User: A tryptophan sits amid the nonpolar side chains at this site on a MobA-like NTP transferase domain-containing protein from Clonostachys. How does a helical, 88-residue minibinder meet it?

Target: MSSSPEPPFLPLILAGGRATRMGCPKHLLSTPNGKHLYENQIEVIREAFPGITEIYISLAQDSQLDDLLQMACSENGCLLEGNPRVRLKVIFDEERNLSNESAGPASGILAAANLRPNTTWLVVACDFPFLTADALRQLVSHYEQPVTCFRNLKGYCEPLLGLWSPQALGYLADNHKKGVLSPSRVVDKLGGPMLLPTRDPQWTLFNVNSRADWTATMKAFSFGQDNSSI

Starting binder: MRRRIEERLEEIRDRMEEFDEDFNEDFAELMREYRKFMRAVRSGGSSEEIRELRRRVMNQLRFMEMQTVRFDDRMKEVLEDIKEELRR

This is the structural model for those sequences.
């Protein structure tokens, strides 16, 4: 009586943090359909990979939680509706820098790596509201170690939309111990495929960092049927 | 007070320069997509190819529209901050 086969990767949503610039934590920004921004990423992952049974979400220790995230903090996580059913599990960052707004995205990735050390992680930051299932499938279908991530039109990598091998995560951990916090430095050092999204790369890689970004996002949601995530 | 206002005025310049640079890059991307579209039309490309290229041009225009909304909101914030400082 064995469990399902070990998946080739596990999805990790990077969320959490404090909302000092925007008045609300980014992961809890509400889309027009009434769901929070992190829930959008759950839906995109489920659409991209119908066989996925687990999704992890990383949060800082002091993150604000909605009802769903509160349930997902339980020992067994929260079983989401749908077919197949997917279990959402919360991972809290190991770093306890409560006075620092940015514990850094590396802390969330490393928390996942410590939990499942031989796993390839599909890292998906929550602040990409126009991410599509096709984009995630592109990353997986072109995966090559050590890291496969997107790049923008200027050639800069987006390491928080990418697949991270166990070896790359080891390098990230070593960097983190030395105070080199940015995941992009691992990509710069080790290499790996950097993909331009096949469709609408500027939309795919648009991220929300400010209230102005969110105002623009809400305007974009009003463009009607061209919003592919709806 | 004077130093705070001057910092806000400098931010206006910075935001304008940033928008100008980004919008020019977005325009260059629009022209690249438009040229691909027109080449396909002129060479008699398939209906599906032409439809996809038209969609890409339209989406680039919408992206640029979204960026103007972002710039407007950011600029309004800075201008309001200056007005508030002057009221003190």
């Amino acid at each position: 009586m064995s469990s399902s086969p070990e998946p080739p990767f596990l999805p990790l949503i990077l969320a959490g943090g404090r909302a000092t610039r925007m008045g609300c934590p980014k992961h809890l920004l509400s889309t027009p359909n009434g769901k929070h921004l992190y829930e959008n990423q759950i839906e995109v992952i489920r659409e991209a990979f119908p066989g996925i049974t687990e999704i992890y979400i990383s949060l800082a220790q002091d993150s604000q939680l909605d009802d769903l995230l509160q349930m997902a903090c339980s020992e067994n996580g929260c079983l989401l509706e749908g077919n197949p059913r997917v279990r959402l599990k919360v991972i809290f960052d190991e770093e306890r820098n409560l006075s620092n707004e940015s514990a850094g995205p590396a802390s969330g990735i490393l928390a996942a790596a410590n939990l499942r050390p031989n796993t390839t992680w599909l890292v998906v930051a929550c602040d990409f509201p126009f991410l599509t299932a096709d984009a995630l499938r592109q990353l997986v279908s072109h995966y090559e170690q050590p890291v496969t991530c997107f790049r923008n039109l200027k050639g800069y990598c987006e390491p928080l939309l990418g697949l991270w091998s166990p070896q790359a995560l080891g390098y990230l951990a070593d960097n983190h111990k030395k105070g080199v916090l940015s995941p992009s430095r691992v990509v710069d050092k080790l290499g790996g495929p950097m993909l331009l999204p096949t469709r609408d790369p500027q939309w795919t890689l648009f991220n929300v960092n400010s209230r102005a970004d969110w105002t623009a996002t809400m305007k974009a949601f009003s463009f009607g049927q061209d919003n592919s995530s709806i | 007070m004077r130093r705070r206002i001057e910092e806000r005025l400098e931010e206006i310049r910075d935001r304008m320069e940033e928008f100008d640079e980004d919008f020019n890059e977005d325009f260059a991307e629009l022209m690249r997509e438009y040229r691909k579209f027109m080449r396909a039309v002129r060479s008699g490309g398939s209906s599906e190819e032409i439809r996809e290229l038209r969609r890409r041009v339209m989406n680039q225009l919408r992206f640029m529209e979204m960026q103007t909304v972002r710039f407007d909101d950011r600029m309004k914030e800075v201008l309001e901050d200056i007005k508030e400082e002057l009221r003190r």

Reply: The binder's second helix lays Phe63 and Met66 against that tryptophan, the target's Trp203, with salt bridges on either side. All structures and outcomes here are computed predictions, not measurements. Each design is compared with the parent, the best binder up to that point.

User: True or false: relative to the parent, Glu52→Gly with Glu65→Lys is predicted to favor binding.

Reply: False; it is predicted to disfavor binding strongly. In the parent, Glu52 forms a salt bridge with the target's Arg199, and Glu65 rests against its Phe223. The variant has no reliable placement on the target. Glycine removes a charge and may loosen the helix, while lysine reverses a charge, but their effects cannot be separated.

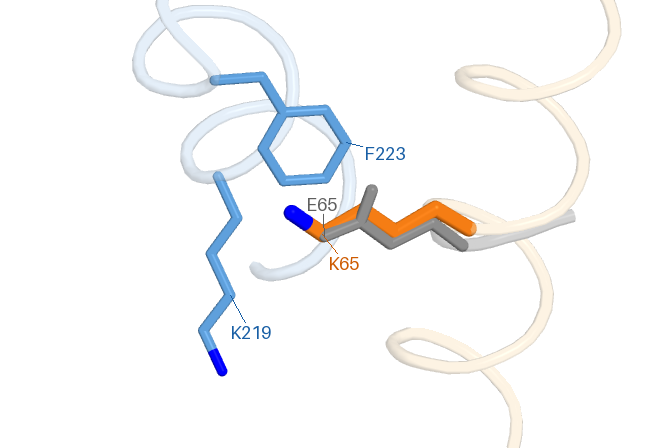
Glu65→Lys near the target's Lys219 and Phe223, with the old side chain gray, the new one orange and target residues blue. These views use one predicted model apiece and draw its polar contacts as dashes; some don't hold up in repeat predictions, and the text doesn't count them.

User: Is the variant with Glu52→Gln and Met66→Phe a stronger predicted binder than the parent?

Reply: No, far weaker. Phe66 touches the same target residues as methionine: Phe130, Trp203, Phe206, Ala216 and Ala220. Neutral Gln52, however, loses the salt bridge to Arg199, and the bridges from binder Glu25 to target Lys154 and binder Arg55 to target Asp200 also disappear. Lost charge pairing is a plausible cause, though either substitution could contribute.

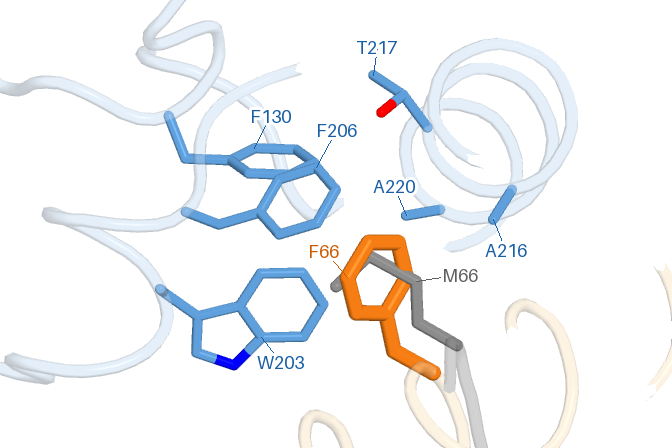
Met66→Phe among the target's Phe130, Trp203, Phe206, Ala216 and Ala220.

User: Can Phe63→Ile with Glu65→Tyr be regarded as beneficial for engaging the target?

Reply: No, the pair is predicted to be highly detrimental, and no convincing complex emerges. The parent's Phe63 lies against the target's Gln202, Trp203 and Phe206. Smaller, branched isoleucine may fit that surface poorly, although tyrosine replacing the glutamate beside target Phe223 could share the blame.

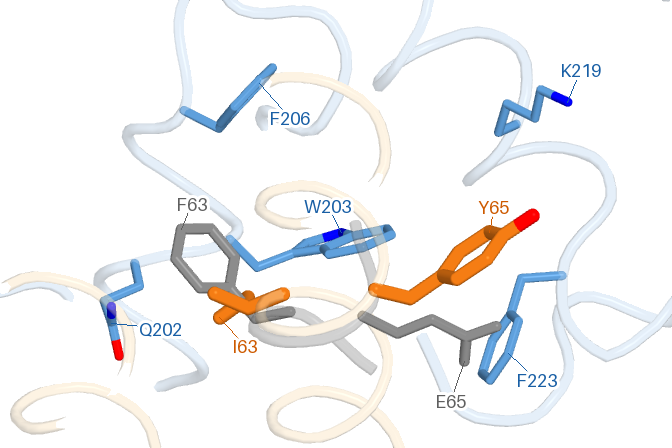
Phe63→Ile and Glu65→Tyr with the target's Gln202, Trp203, Phe206, Lys219 and Phe223.

User: Consider Arg62→Lys with Asp73→Ala. Does it raise, lower or preserve predicted binding?

Reply: It raises it, and this design becomes the parent. Lys62 leans on the target's Phe223 as arginine did. Ala73 gives up a salt bridge with target Arg211 but stays against Ala212 and Thr215, while the binder's Arg70 gains contact with target Ala216. Alanine favors helices and is easier to bury than aspartate, which may help, but neither substitution can be credited alone.

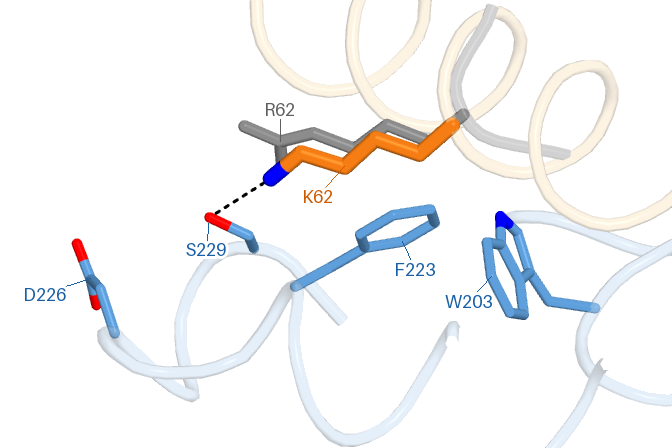
Arg62→Lys near the target's Trp203, Phe223, Asp226 and Ser229.

User: True or false: Glu52→Asp would favor binding in the prediction.

Reply: False; predicted binding is essentially unaffected, so the parent keeps glutamate. Aspartate is shorter but still pairs with the target's Arg199, suggesting that the negative charge matters more than the exact reach.

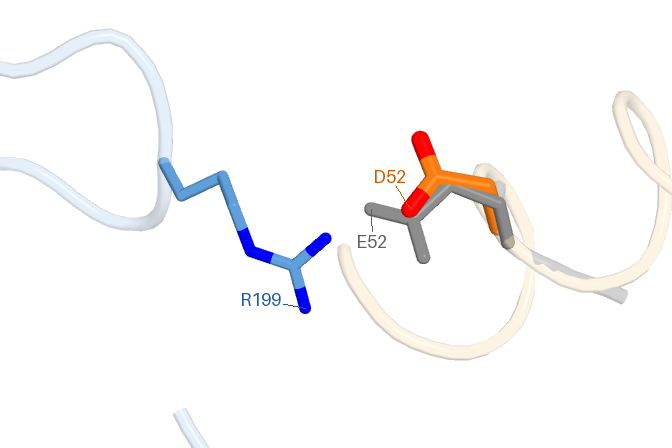
Glu52→Asp beside the target's Arg199.

User: Is the Glu65→Pro variant expected to bind more strongly than the parent?

Reply: No, more weakly. Glutamate rests on the target's Phe223, whereas proline makes no lasting contact, and the binder's Arg70 slips off target Ala216. Proline also lacks the backbone NH that a helix uses for hydrogen bonding, so it may distort this central stretch.

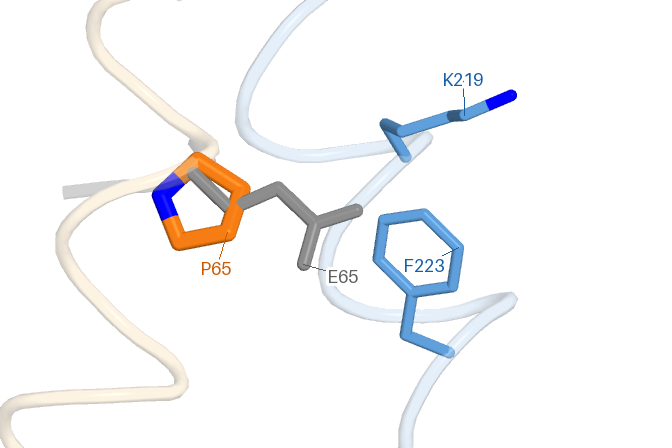
Glu65→Pro near the target's Lys219 and Phe223.

User: Can Glu29→Asn with Met66→Asn be considered beneficial?

Reply: No, it is predicted to be severely detrimental, leaving the binder without a dependable position. Glu29, on the first helix, only grazes the target's Leu153 and Gln202, while Met66 fills the nonpolar pocket around Trp203. A short, polar side chain in that pocket is the likelier problem, though the pair does not isolate it.

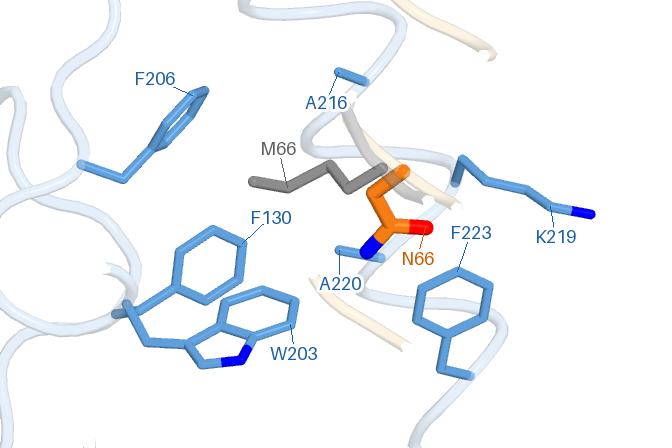
Met66→Asn, overlaid on the parent's pose, among the target's Phe130, Trp203, Phe206, Ala216 and Ala220.

User: Consider Met66→Phe by itself. Does predicted binding rise, fall or hold?

Reply: It holds, and methionine stays. Phenylalanine meets the same pocket residues, so the pocket seems to accept either large nonpolar side chain. Nearby contacts trade off: the binder's Arg70 gains target Phe206 and its Val69 shifts from target Thr215 to Ala216, while its Lys62 and Glu65 leave Phe223. This points toward Glu52→Gln as the trouble in the earlier pairing, although the parent was different then.

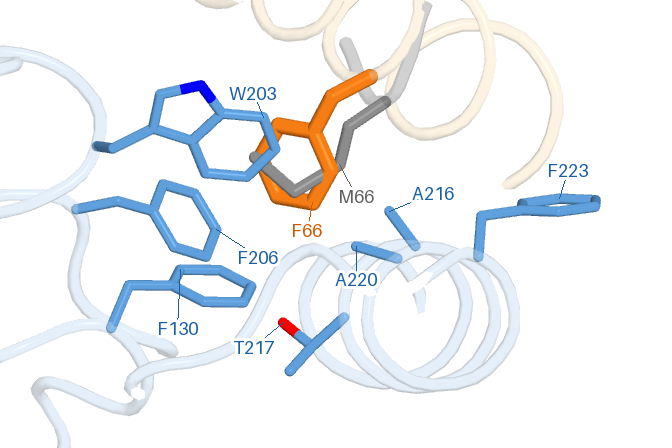
Met66→Phe with the target's Phe130, Trp203, Phe206, Ala216, Ala220 and Phe223.

User: True or false: Glu65→Asp with Arg70→His is expected to favor binding.

Reply: False; it is expected to disfavor binding. Asp65 still touches the target's Phe223. His70 stays against target Ala212, but loses Ala216 and replaces arginine's salt bridge to Asp213 with a hydrogen bond. Shorter, mostly neutral histidine may suit that acidic partner less well, and aspartate's low helix propensity could add to the cost.

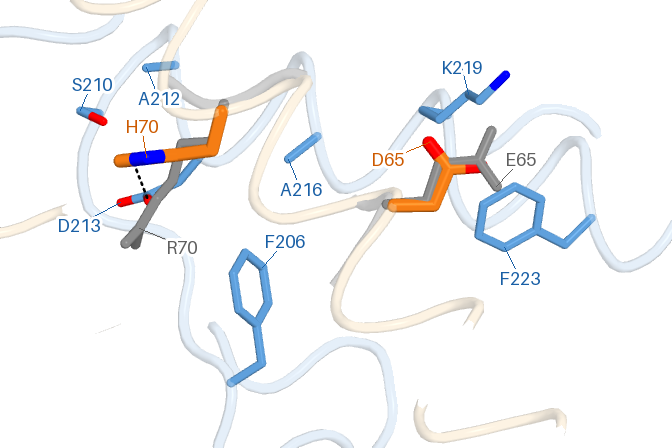
Arg70→His and Glu65→Asp near the target's Ala212, Asp213, Ala216, Lys219 and Phe223.

User: Is the Ala73→Tyr variant a stronger binder in the model?

Reply: No, about equivalent, so alanine remains. Tyrosine keeps the contacts with the target's Ala212 and Thr215 and also reaches Arg211. Target Ala216 meanwhile exchanges the binder's Arg70 for its Val69. There appears to be room for a ring here, with no clear reward.

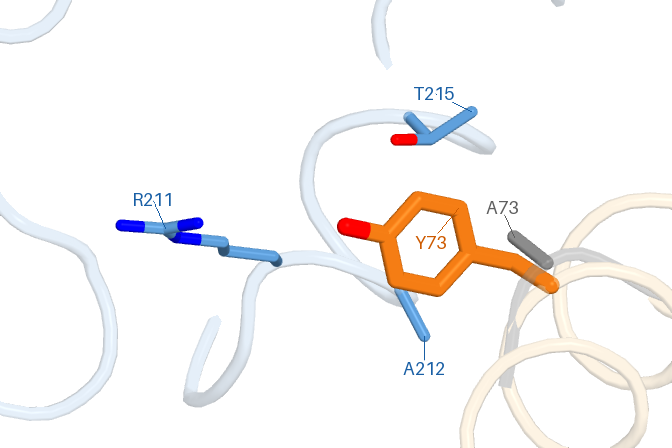
Ala73→Tyr beside the target's Arg211, Ala212 and Thr215.

User: Can Asn59→Ser with Phe63→Arg be regarded as beneficial for target engagement?

Reply: No, the predicted effect is strongly detrimental, with no trustworthy binding arrangement. In the parent, Asn59 hydrogen bonds to the target's Asp200 and makes a backbone hydrogen bond with Trp203, while Phe63 covers Gln202 and Trp203. Putting a charge in place of that ring is probably costly, but this design cannot separate the two substitutions.

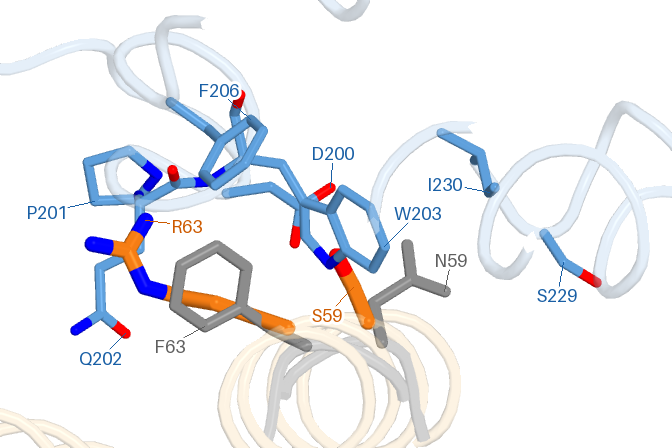
Phe63→Arg and Asn59→Ser, overlaid on the parent's pose, near the target's Asp200, Gln202, Trp203 and Phe206.

User: Consider Gln60→Tyr. Does it raise, lower or preserve computed binding?

Reply: It raises it, and the substitution is carried forward. Glutamine hydrogen bonds to the target's Gln202, whereas tyrosine packs against it. The binder's Asp26 loses its own hydrogen bond to Gln202, and its Asn59 settles against target Asp200. The ring's broad surface plausibly outweighs the lost polar contacts.

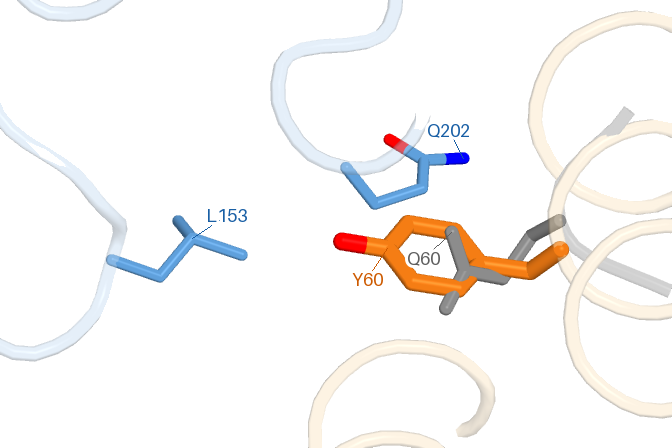
Gln60→Tyr near the target's Leu153 and Gln202.

User: True or false: Arg15→His would favor predicted binding.

Reply: False; predicted binding is about the same, and the parent stands. Neither side chain at this first-helix position makes sustained contact with the target, which probably explains the indifference.

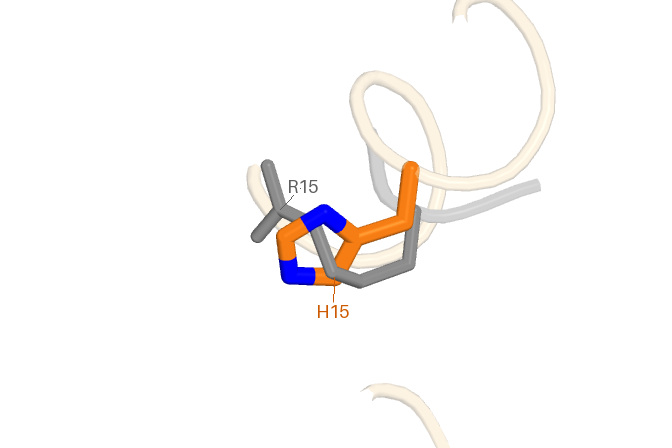
Arg15→His, with no target residue near enough to be drawn.

User: Is the variant with Asn59→Ser and Arg74→Ala predicted to bind more strongly?

Reply: Yes, and it becomes the parent. Ser59 retains the bond to the target's Asp200 and the backbone bond with Trp203, and adds hydrogen bonds to Gln202 and Trp203. The binder's Arg55 now lies against target Arg199. Ala74 surrenders a salt bridge to target Asp213 and only brushes Ala212. The compact hydroxyl may fit better than an amide, though the gain belongs to the pair. Serine's acceptance here also implicates Phe63→Arg in the earlier loss.

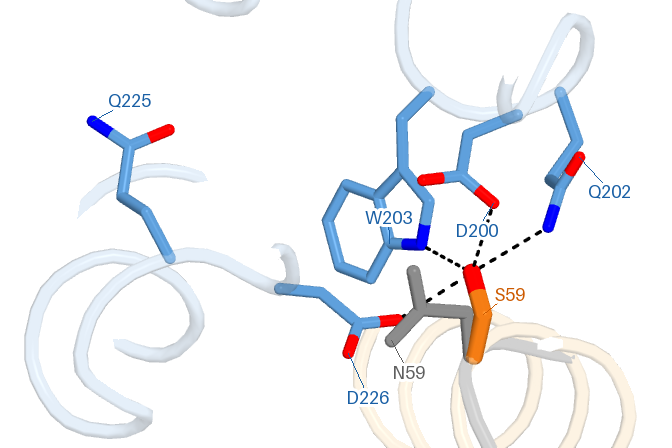
Asn59→Ser near the target's Asp200, Gln202 and Trp203.

User: Can Arg55→Trp with Ser59→Lys be considered beneficial?

Reply: No, it is predicted to be very detrimental, and the complex has no well-defined arrangement. The parent's Arg55 forms a salt bridge with the target's Asp200, despite the like charge of nearby Arg199. Tryptophan cannot supply that bridge, and long lysine is unlikely to reproduce serine's close hydrogen bonds. Either could be responsible.

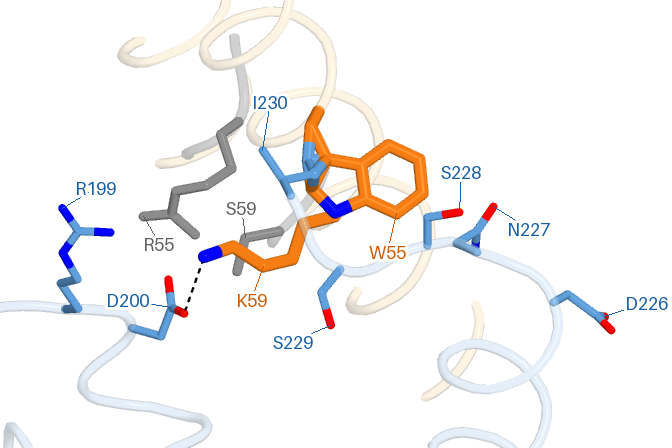
Ser59→Lys and Arg55→Trp near the target's Arg199, Asp200, Ser229 and Ile230.

User: Which design is best overall?

Reply: The one combining Asn59→Ser, Gln60→Tyr, Arg62→Lys, Asp73→Ala and Arg74→Ala. Its modelled interface is confident, and it is predicted to bind far better than the starting design.

Final binder: MRRRIEERLEEIRDRMEEFDEDFNEDFAELMREYRKFMRAVRSGGSSEEIRELRRRVMSYLKFMEMQTVRFDAAMKEVLEDIKEELRR

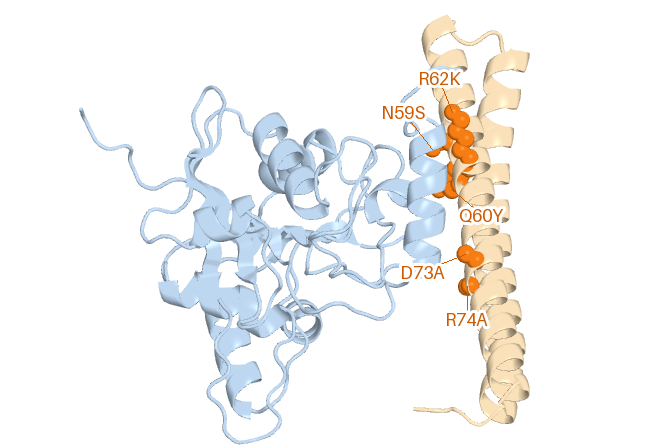
The final complex, with the target pale blue, the binder pale orange and side chains that differ from the start as orange spheres.

User: What does this target want from a binder?

Reply: The predictions favor a nonpolar center, with the binder's Phe63 against target Trp203 and Phe206, and methionine or phenylalanine at binder position 66 in the adjoining pocket. Beside it, they favor the binder's Tyr60 on target Gln202 and a small hydrogen-bonding residue such as serine at position 59.

Around that center, the favored designs pair an acid at binder position 52 with target Arg199, binder Arg55 with target Asp200, and binder Arg70 with target Asp213. The binder's Lys62 and Glu65 rest on target Phe223. Not every salt bridge seems necessary, since designs with alanine at binder positions 73 and 74 come out ahead.

The predictions disfavor proline at binder position 65. On the less direct evidence of paired substitutions, they also argue against removing the charge at 52, 55 or 70, placing lysine at 59, replacing the ring at 63, or putting a short polar residue at 66.